Client: The target is the YcgL domain-containing protein EH207_09265 from Pseudomonadota.

Target sequence: MFCAIYRSSKRDQTYLYVEKKDDFSRVPEALIKRFGTPHFAMLLPLDGSKKLANADIEKVKQALREEGFYLQVPPPPETLLKTLW

Starting antibody Fv, numbered sequentially along each chain: VH: QVQLVQSGAEVKKPGASVKVSCKASGYTSDDSIMNWMRQAPGQGLEWMGWIREWIGYTKYADKFQGRVTFTLDTSISTAYMELSRLRSDDTAVYYCARDNQYDDAIDYWGQGTLVTVSS VL: DVVMTQSPLSLPVTLGQPASISCRSSQSVVTSSGNLYLHWYLQKPGQSPQLLIYKASNRASGVPDRFSGSGSGTDFTLKISRVEAEDVGVYYCMQYFQRPLTFGQGTKLEIK

Folding the sequences together gives this model.
Amino acid sequence: MFCAIYRSSKRDQTYLYVEKKDDFSRVPEALIKRFGTPHFAMLLPLDGSKKLANADIEKVKQALREEGFYLQVPPPPETLLKTLW
Amino acid sequence: QVQLVQSGAEVKKPGASVKVSCKASGYTSDDSIMNWMRQAPGQGLEWMGWIREWIGYTKYADKFQGRVTFTLDTSISTAYMELSRLRSDDTAVYYCARDNQYDDAIDYWGQGTLVTVSS
Amino acid sequence: DVVMTQSPLSLPVTLGQPASISCRSSQSVVTSSGNLYLHWYLQKPGQSPQLLIYKASNRASGVPDRFSGSGSGTDFTLKISRVEAEDVGVYYCMQYFQRPLTFGQGTKLEIK
């Protein structure tokens, strides 16, 4: 099983995962506006054979099943929740 | 600073509905998720579901599906939770709480809204 | 649903002494990438919950270093090295691994 990954035209290091290539029917229109024109990047196998640098494959699969998409944003600075407030 | 300010306590009869508001300030809601939880008196916390603040996309816990509705009024930065067909066991404090999407953590909670359902 | 079980449910402690709270999940809340989707909250009397520890071991901003979290898989522990009066309240573990999000029953920490 594979998913399709697209790079954002408006935000660096921002990727959108969908269940099927070129099928954005489960992606909210407001999200597409902020994401911009999707640029196809790759097909990703969902069998766990590839390790994702900035995403958890189990959370990706969960989001694809439950919502129909997964949005990967750039990792925040190393001072994540330790400095949230 | 982040603040979530909820509407005041309510007393309802069985069969009625209640609508709790949660006004957000101190952050932009770009990717924010608002969660709703409740806590019956002397009991633990129970997740009811969430809404993505900027697009209105909702997910409800199965237990509440069909009785709960989450909505937004983005013009006043306010989220709403409406629970219908109230029963006495819906008596609880209801919380809104912000989800930090970057670390998948709920980091800020409203002050809570007591809803009492009594006949 | 992932069932979260805390022990003890009631924890009387003498001021200045250590305290330890256990949380066990009915299934692993750790993903294959090693992320730990287990968080700890404190609900002080009359207040809403506040985040203490996220992803098992990371203190939220402003949380004193006497609080620490550890564990993996299904077994997690919150420790307070020296209990202070402000630490009184109910402690909850919560899993963010899958929906519905679920909480432990709570552990009420009291000063003897």

Consultant: All structures and outcomes here are computed, not measured experimentally.

Client: If VH W54F, Y57F and D107H were the only changes, would binding remain the same?

Consultant: VH W54 rests against target R34 and VH Y57 against target E67, while VH D107 has no steady partner. Yes, predicted binding stays about the same, so the start remains the incumbent. The pose shifts: VH F54 only grazes target A30 and R34, while VH F57 meets target P28 and E67. Small losses and gains may cancel.

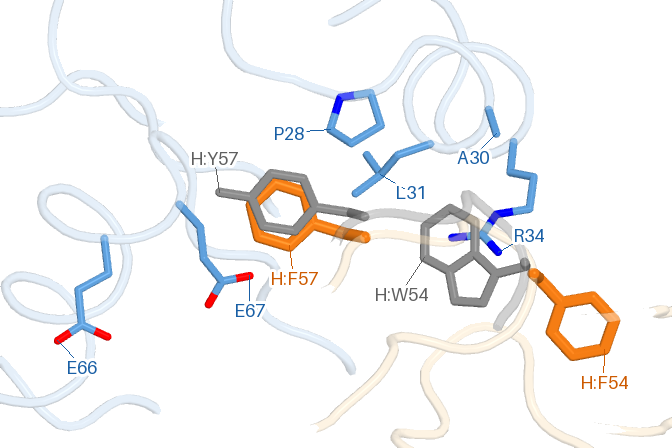
VH W54F and Y57F near target P28, A30, R34 and E67, with old side chains gray, new ones orange and target residues blue. Dashes in these pictures mark polar contacts in a single prediction; the description keeps to bonds found in a majority of the models.

Client: Is the binder improved by VL Y37Q and R99N?

Consultant: VL Y37 lies against target K59, and VL R99 forms a salt bridge with target E66. It appears not; predicted binding worsens. The variant cannot be placed reliably, so no new contacts explain why.

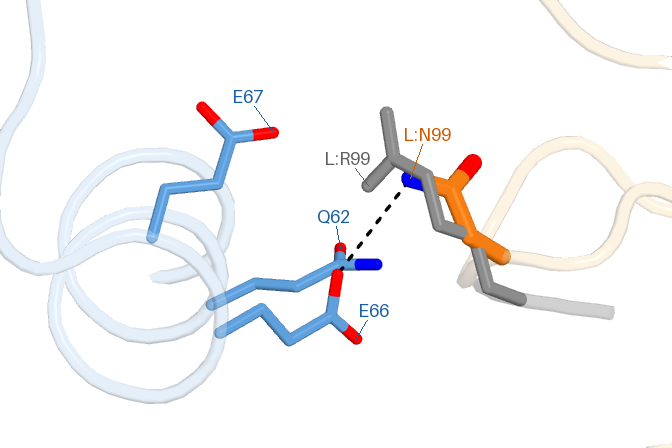
VL R99N near target Q62, E66 and E67.

Client: How do VH D31I and VL Y37E affect affinity?

Consultant: VH D31 pairs with the charge of target R11, and VL Y37 touches target K59. Predicted affinity decreases. The pose is again uncertain; losing either the salt bridge or the ring could be responsible.

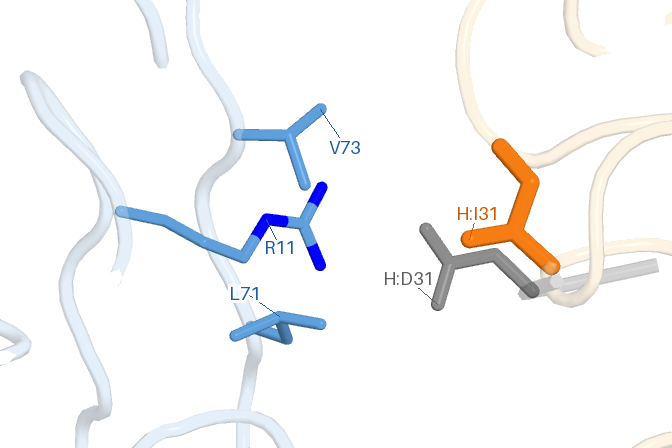
VH D31I, laid onto the earlier design's pose, near target R11, L71 and V73.

Client: Does VL R99Y improve binding, or is it a liability?

Consultant: The arginine forms that salt bridge with target E66. Replacing it improves predicted binding, making this variant the incumbent. The tyrosine only brushes target E66, but the pose shifts, and target E67 gains a hydrogen bond from VH Y57 and a salt bridge from VH K59. The benefit probably comes from this repositioning.

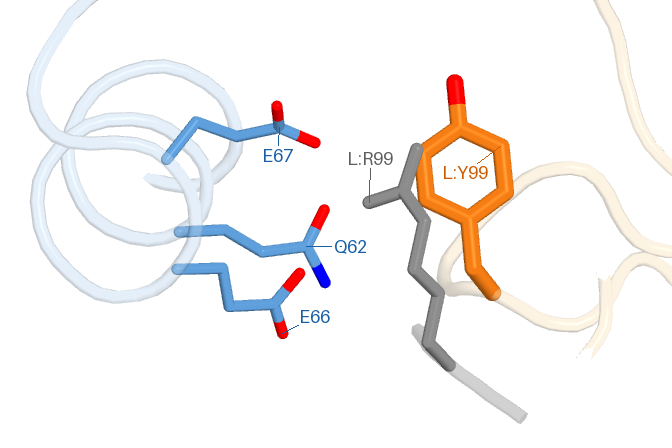
VL R99Y near target Q62, E66 and E67.

Client: Would binding stay the same with VH W54L and VL Y37W?

Consultant: VH W54 now touches target R11, T14, R34 and L71, with a backbone hydrogen bond to R34. VL Y37 hydrogen-bonds to target D56 and lies against target K59. No, predicted binding decreases. The leucine keeps only packing with target R34, VL W37 touches target D56 and K59 without the hydrogen bond, and both recent bonds to target E67 disappear. Leucine may be too small here.

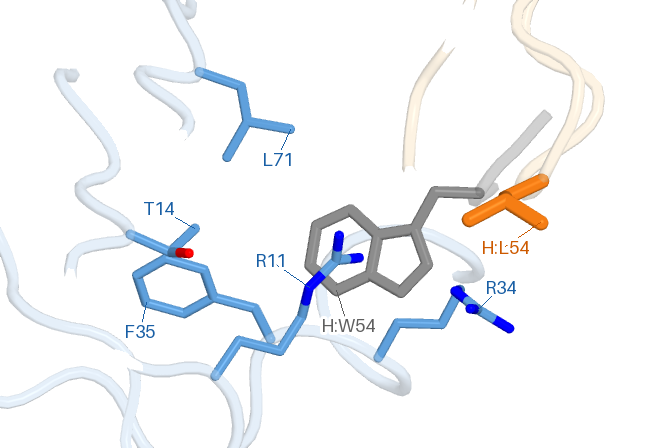
VH W54L near target R11, T14, R34 and L71.

Client: Is the binder improved by VH D104E and VL F97V?

Consultant: VH D104 forms a salt bridge with target K59, and VL F97 makes backbone hydrogen bonds to target K59 and Q62. It appears so; predicted binding improves, and both substitutions carry forward. Those bonds persist, and VH K59 gains a salt bridge to target E66, though VH W54 loses target T14. Backbone bonds need no aromatic ring, and glutamate's reach may help, but neither substitution is isolated.

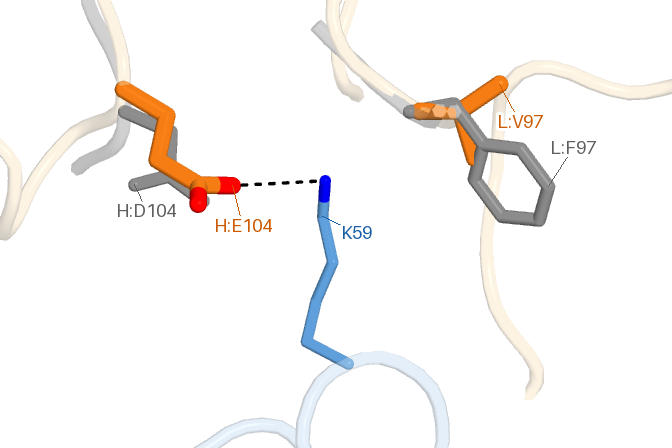
VL F97V and VH D104E near target K59.

Client: Evaluate the effect of VH I55F, VH Y102M and VL Y96H on affinity.

Consultant: VH I55 touches target L31, VH Y102 lies against target P75 and P76, and VL Y96 makes a backbone hydrogen bond to target K59. Computed affinity increases, giving a new incumbent. VH F55 spans target A30, L31, F69 and L71, VH M102 finds no steady partner, and VL H96 keeps the backbone bond. Fuller coverage of that hydrophobic patch is plausibly helpful, though credit belongs to the trio.

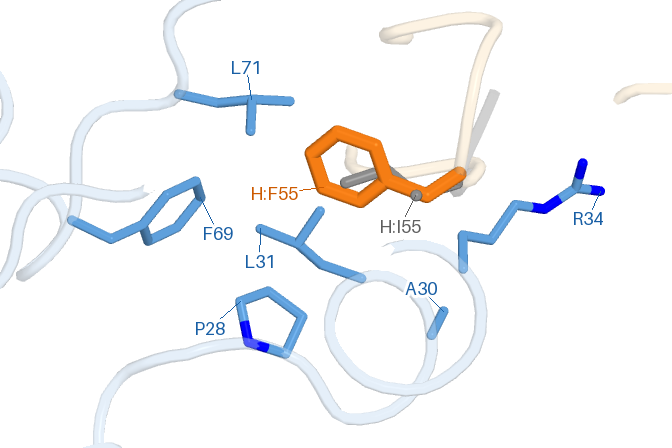
VH I55F near target A30, L31, F69 and L71.

Client: Do VH D31S and VL Y37W improve binding, or are they a liability?

Consultant: VH D31 now touches target V73, while VL Y37 contacts target D56 and K59, hydrogen-bonding to the former. The pair improves predicted binding and joins the incumbent. VH S31 hydrogen-bonds to target R11, and VL W37 preserves the tyrosine's contacts. Target E67 trades its bonds to VH Y57 and VH K59 for packing with VH W50. The small hydroxyl may fit better, and the indole offers both a broad face and a hydrogen-bond donor.

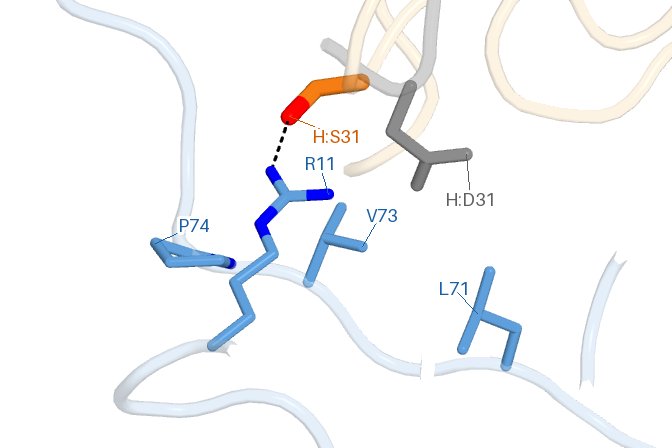
VH D31S near target R11 and V73.

Client: If VH F55I and VL S33D were the only differences from the incumbent, would binding hold steady?

Consultant: VH F55 covers the hydrophobic patch, and VL S33 grazes target D56 and I57. No, predicted binding falls. The isoleucine reaches only target L31. VL D33 hydrogen-bonds to the backbone of target I57 but brings its negative charge close to target D56. Lost packing and repulsion could both contribute.

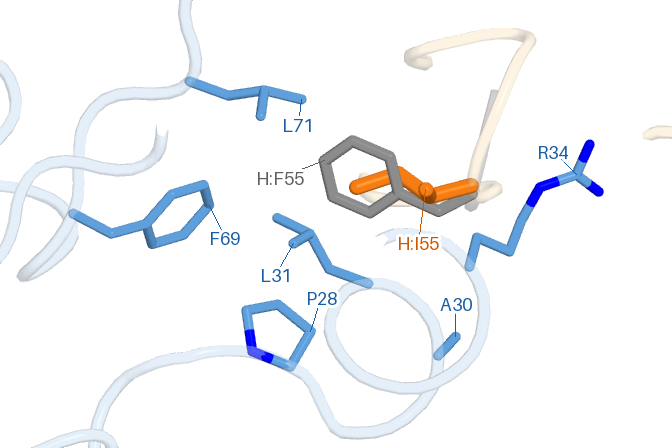
VH F55I near target A30, L31, F69 and L71.

Client: Is the binder improved by VH R52K, G56S and M102Y?

Consultant: VH R52 brushes target E67, VH G56 has no steady partner, and VH M102 now touches target N54, P74 and P75. It appears not; modelled binding worsens. Neither VH K52 nor VH S56 engages steadily, and VH Y102 misses target P74. VH W50 also loses target E67, and VH K59 loses target E66, so the cost may be indirect.

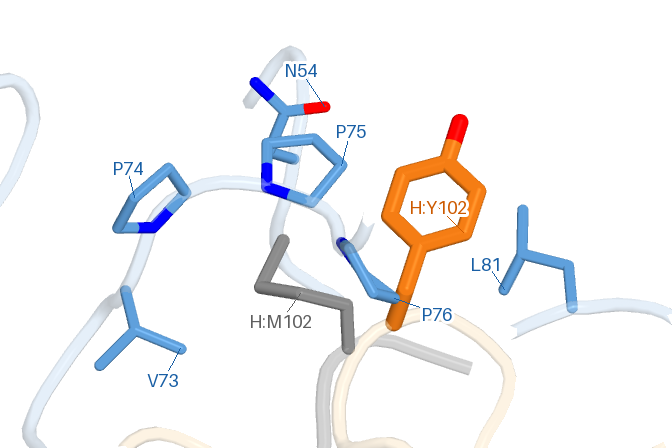
VH M102Y near target N54, P74 and P75.

Client: Evaluate the effect of VH W54L alone.

Consultant: The tryptophan contacts target R11, T14, L31, R34 and L71. Predicted affinity decreases sharply. Leucine touches only target R34, without the backbone bond, and VH D30 and S31 lose their hydrogen bonds to target R11. The large indole probably both fills this site and positions the neighbouring loop.

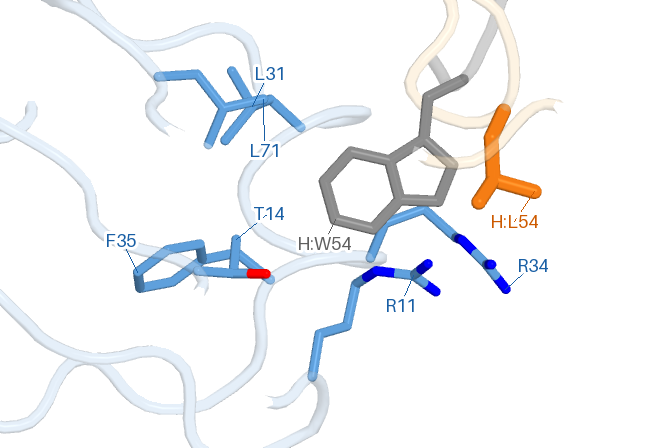
VH W54L near target R11, T14, L31, R34 and L71.

Client: Is VH W54L with M102Y an improvement or a liability?

Consultant: VH W54 occupies that same site, and VH M102 touches target N54, P74 and P75. The pair is a predicted liability. Leucine retains only the backbone bond to target R34, and both hydrogen bonds to target R11 vanish. VH Y102 adds packing with target P76 and a hydrogen bond to the backbone of target V73, perhaps cushioning the loss.

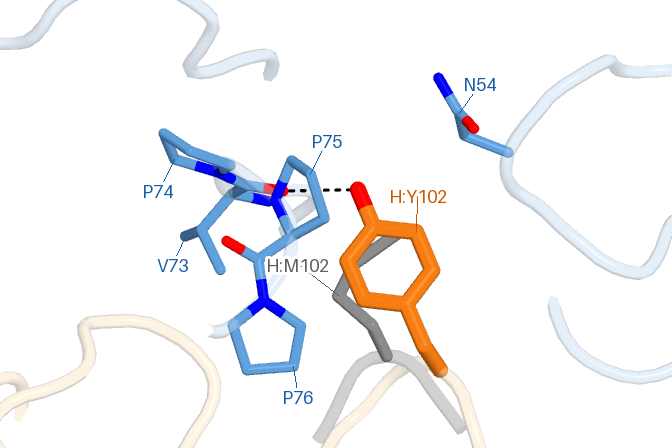
VH M102Y near target N54, V73, P74, P75 and P76.

Client: Would binding remain the same with VH W54L and VL S33D?

Consultant: VH W54 bridges target R11, R34 and their neighbours, while VL S33 skims target D56 and I57. No, predicted binding drops steeply. No reliable pose emerges, so I can only suspect the missing indole, possibly compounded by charge repulsion.

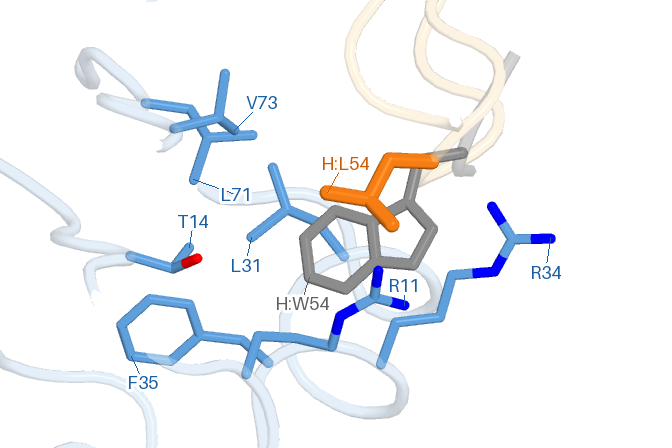
VH W54L near target R11, T14, L31, R34 and L71.

Client: Is the binder improved by VL Q98R?

Consultant: The glutamine lightly touches target K59 and Q62. It appears not; predicted binding hardly changes, and the incumbent stays. Arginine just grazes target Q62, and VL V97 loses its backbone bond to target K59. This side chain seems peripheral.

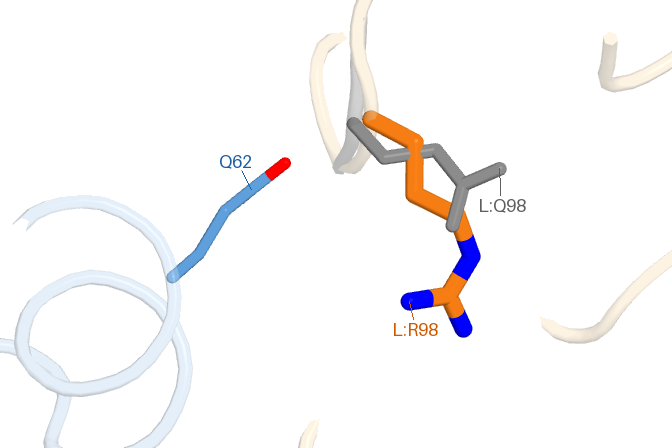
VL Q98R near target Q62.

Client: How do VH M102Y and VL S33D affect affinity?

Consultant: VH M102 rests on target N54, P74 and P75, and VL S33 brushes target D56 and I57. There is no discernible effect on predicted affinity, so neither is kept. VH Y102 hydrogen-bonds to target N54 but leaves the prolines. VL D33 again bonds to the backbone of target I57 beside the like-charged target D56. These trades may balance, suggesting that the aspartate's earlier companions, VH F55I and W54L, were the larger problems.

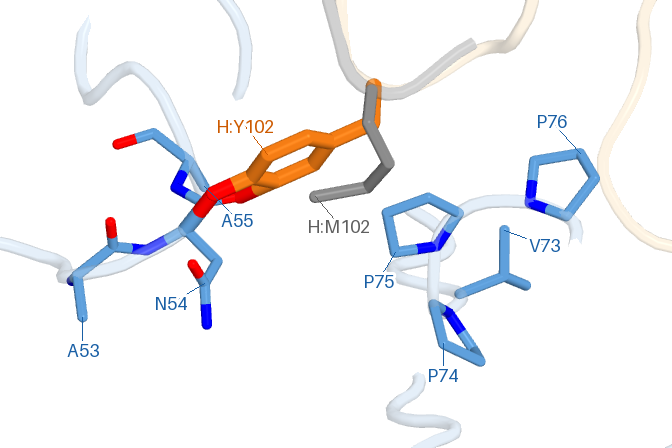
VH M102Y near target N54, P74 and P75.

Client: Which design is best overall, and what does this target want?

Consultant: The best carries VH D31S, I55F, Y102M and D104E with VL Y37W, Y96H, F97V and R99Y. Its predicted binding is far better than the start's, with moderate confidence in the interface.

Final sequence: VH: QVQLVQSGAEVKKPGASVKVSCKASGYTSDSSIMNWMRQAPGQGLEWMGWIREWFGYTKYADKFQGRVTFTLDTSISTAYMELSRLRSDDTAVYYCARDNQMDEAIDYWGQGTLVTVSS VL: DVVMTQSPLSLPVTLGQPASISCRSSQSVVTSSGNLWLHWYLQKPGQSPQLLIYKASNRASGVPDRFSGSGSGTDFTLKISRVEAEDVGVYYCMQHVQYPLTFGQGTKLEIK

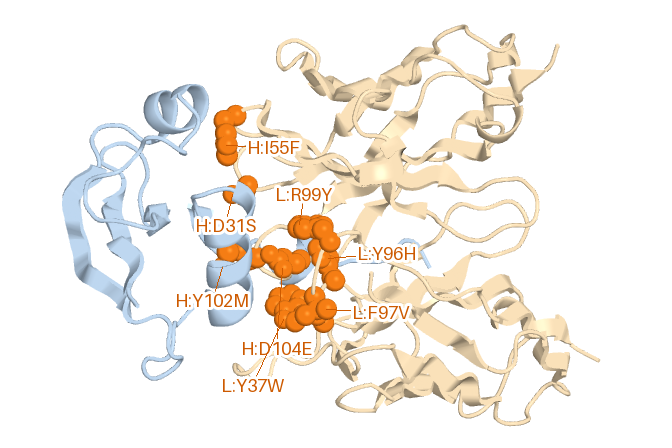
The final complex, with the target pale blue, the binder pale orange and side chains that differ from the start as orange spheres.

Consultant: The predictions most clearly favor tryptophan at VH 54, spanning target R11, R34 and L71, and tyrosine over arginine at VL 99. Combined substitutions also support phenylalanine at VH 55 for the hydrophobic patch, a small hydrogen-bonding residue at VH 31 for target R11, an acid at VH 104 for target K59, and an aromatic hydrogen-bond donor at VL 37 for target D56. VL 96 and 97 contribute backbone bonds that survive side-chain changes.

They argue against shrinking VH 54 to leucine and, less certainly, against isoleucine at VH 55 or glutamine or glutamate at VL 37. Aspartate at VL 33, beside target D56, shows no predicted benefit in any pairing tried.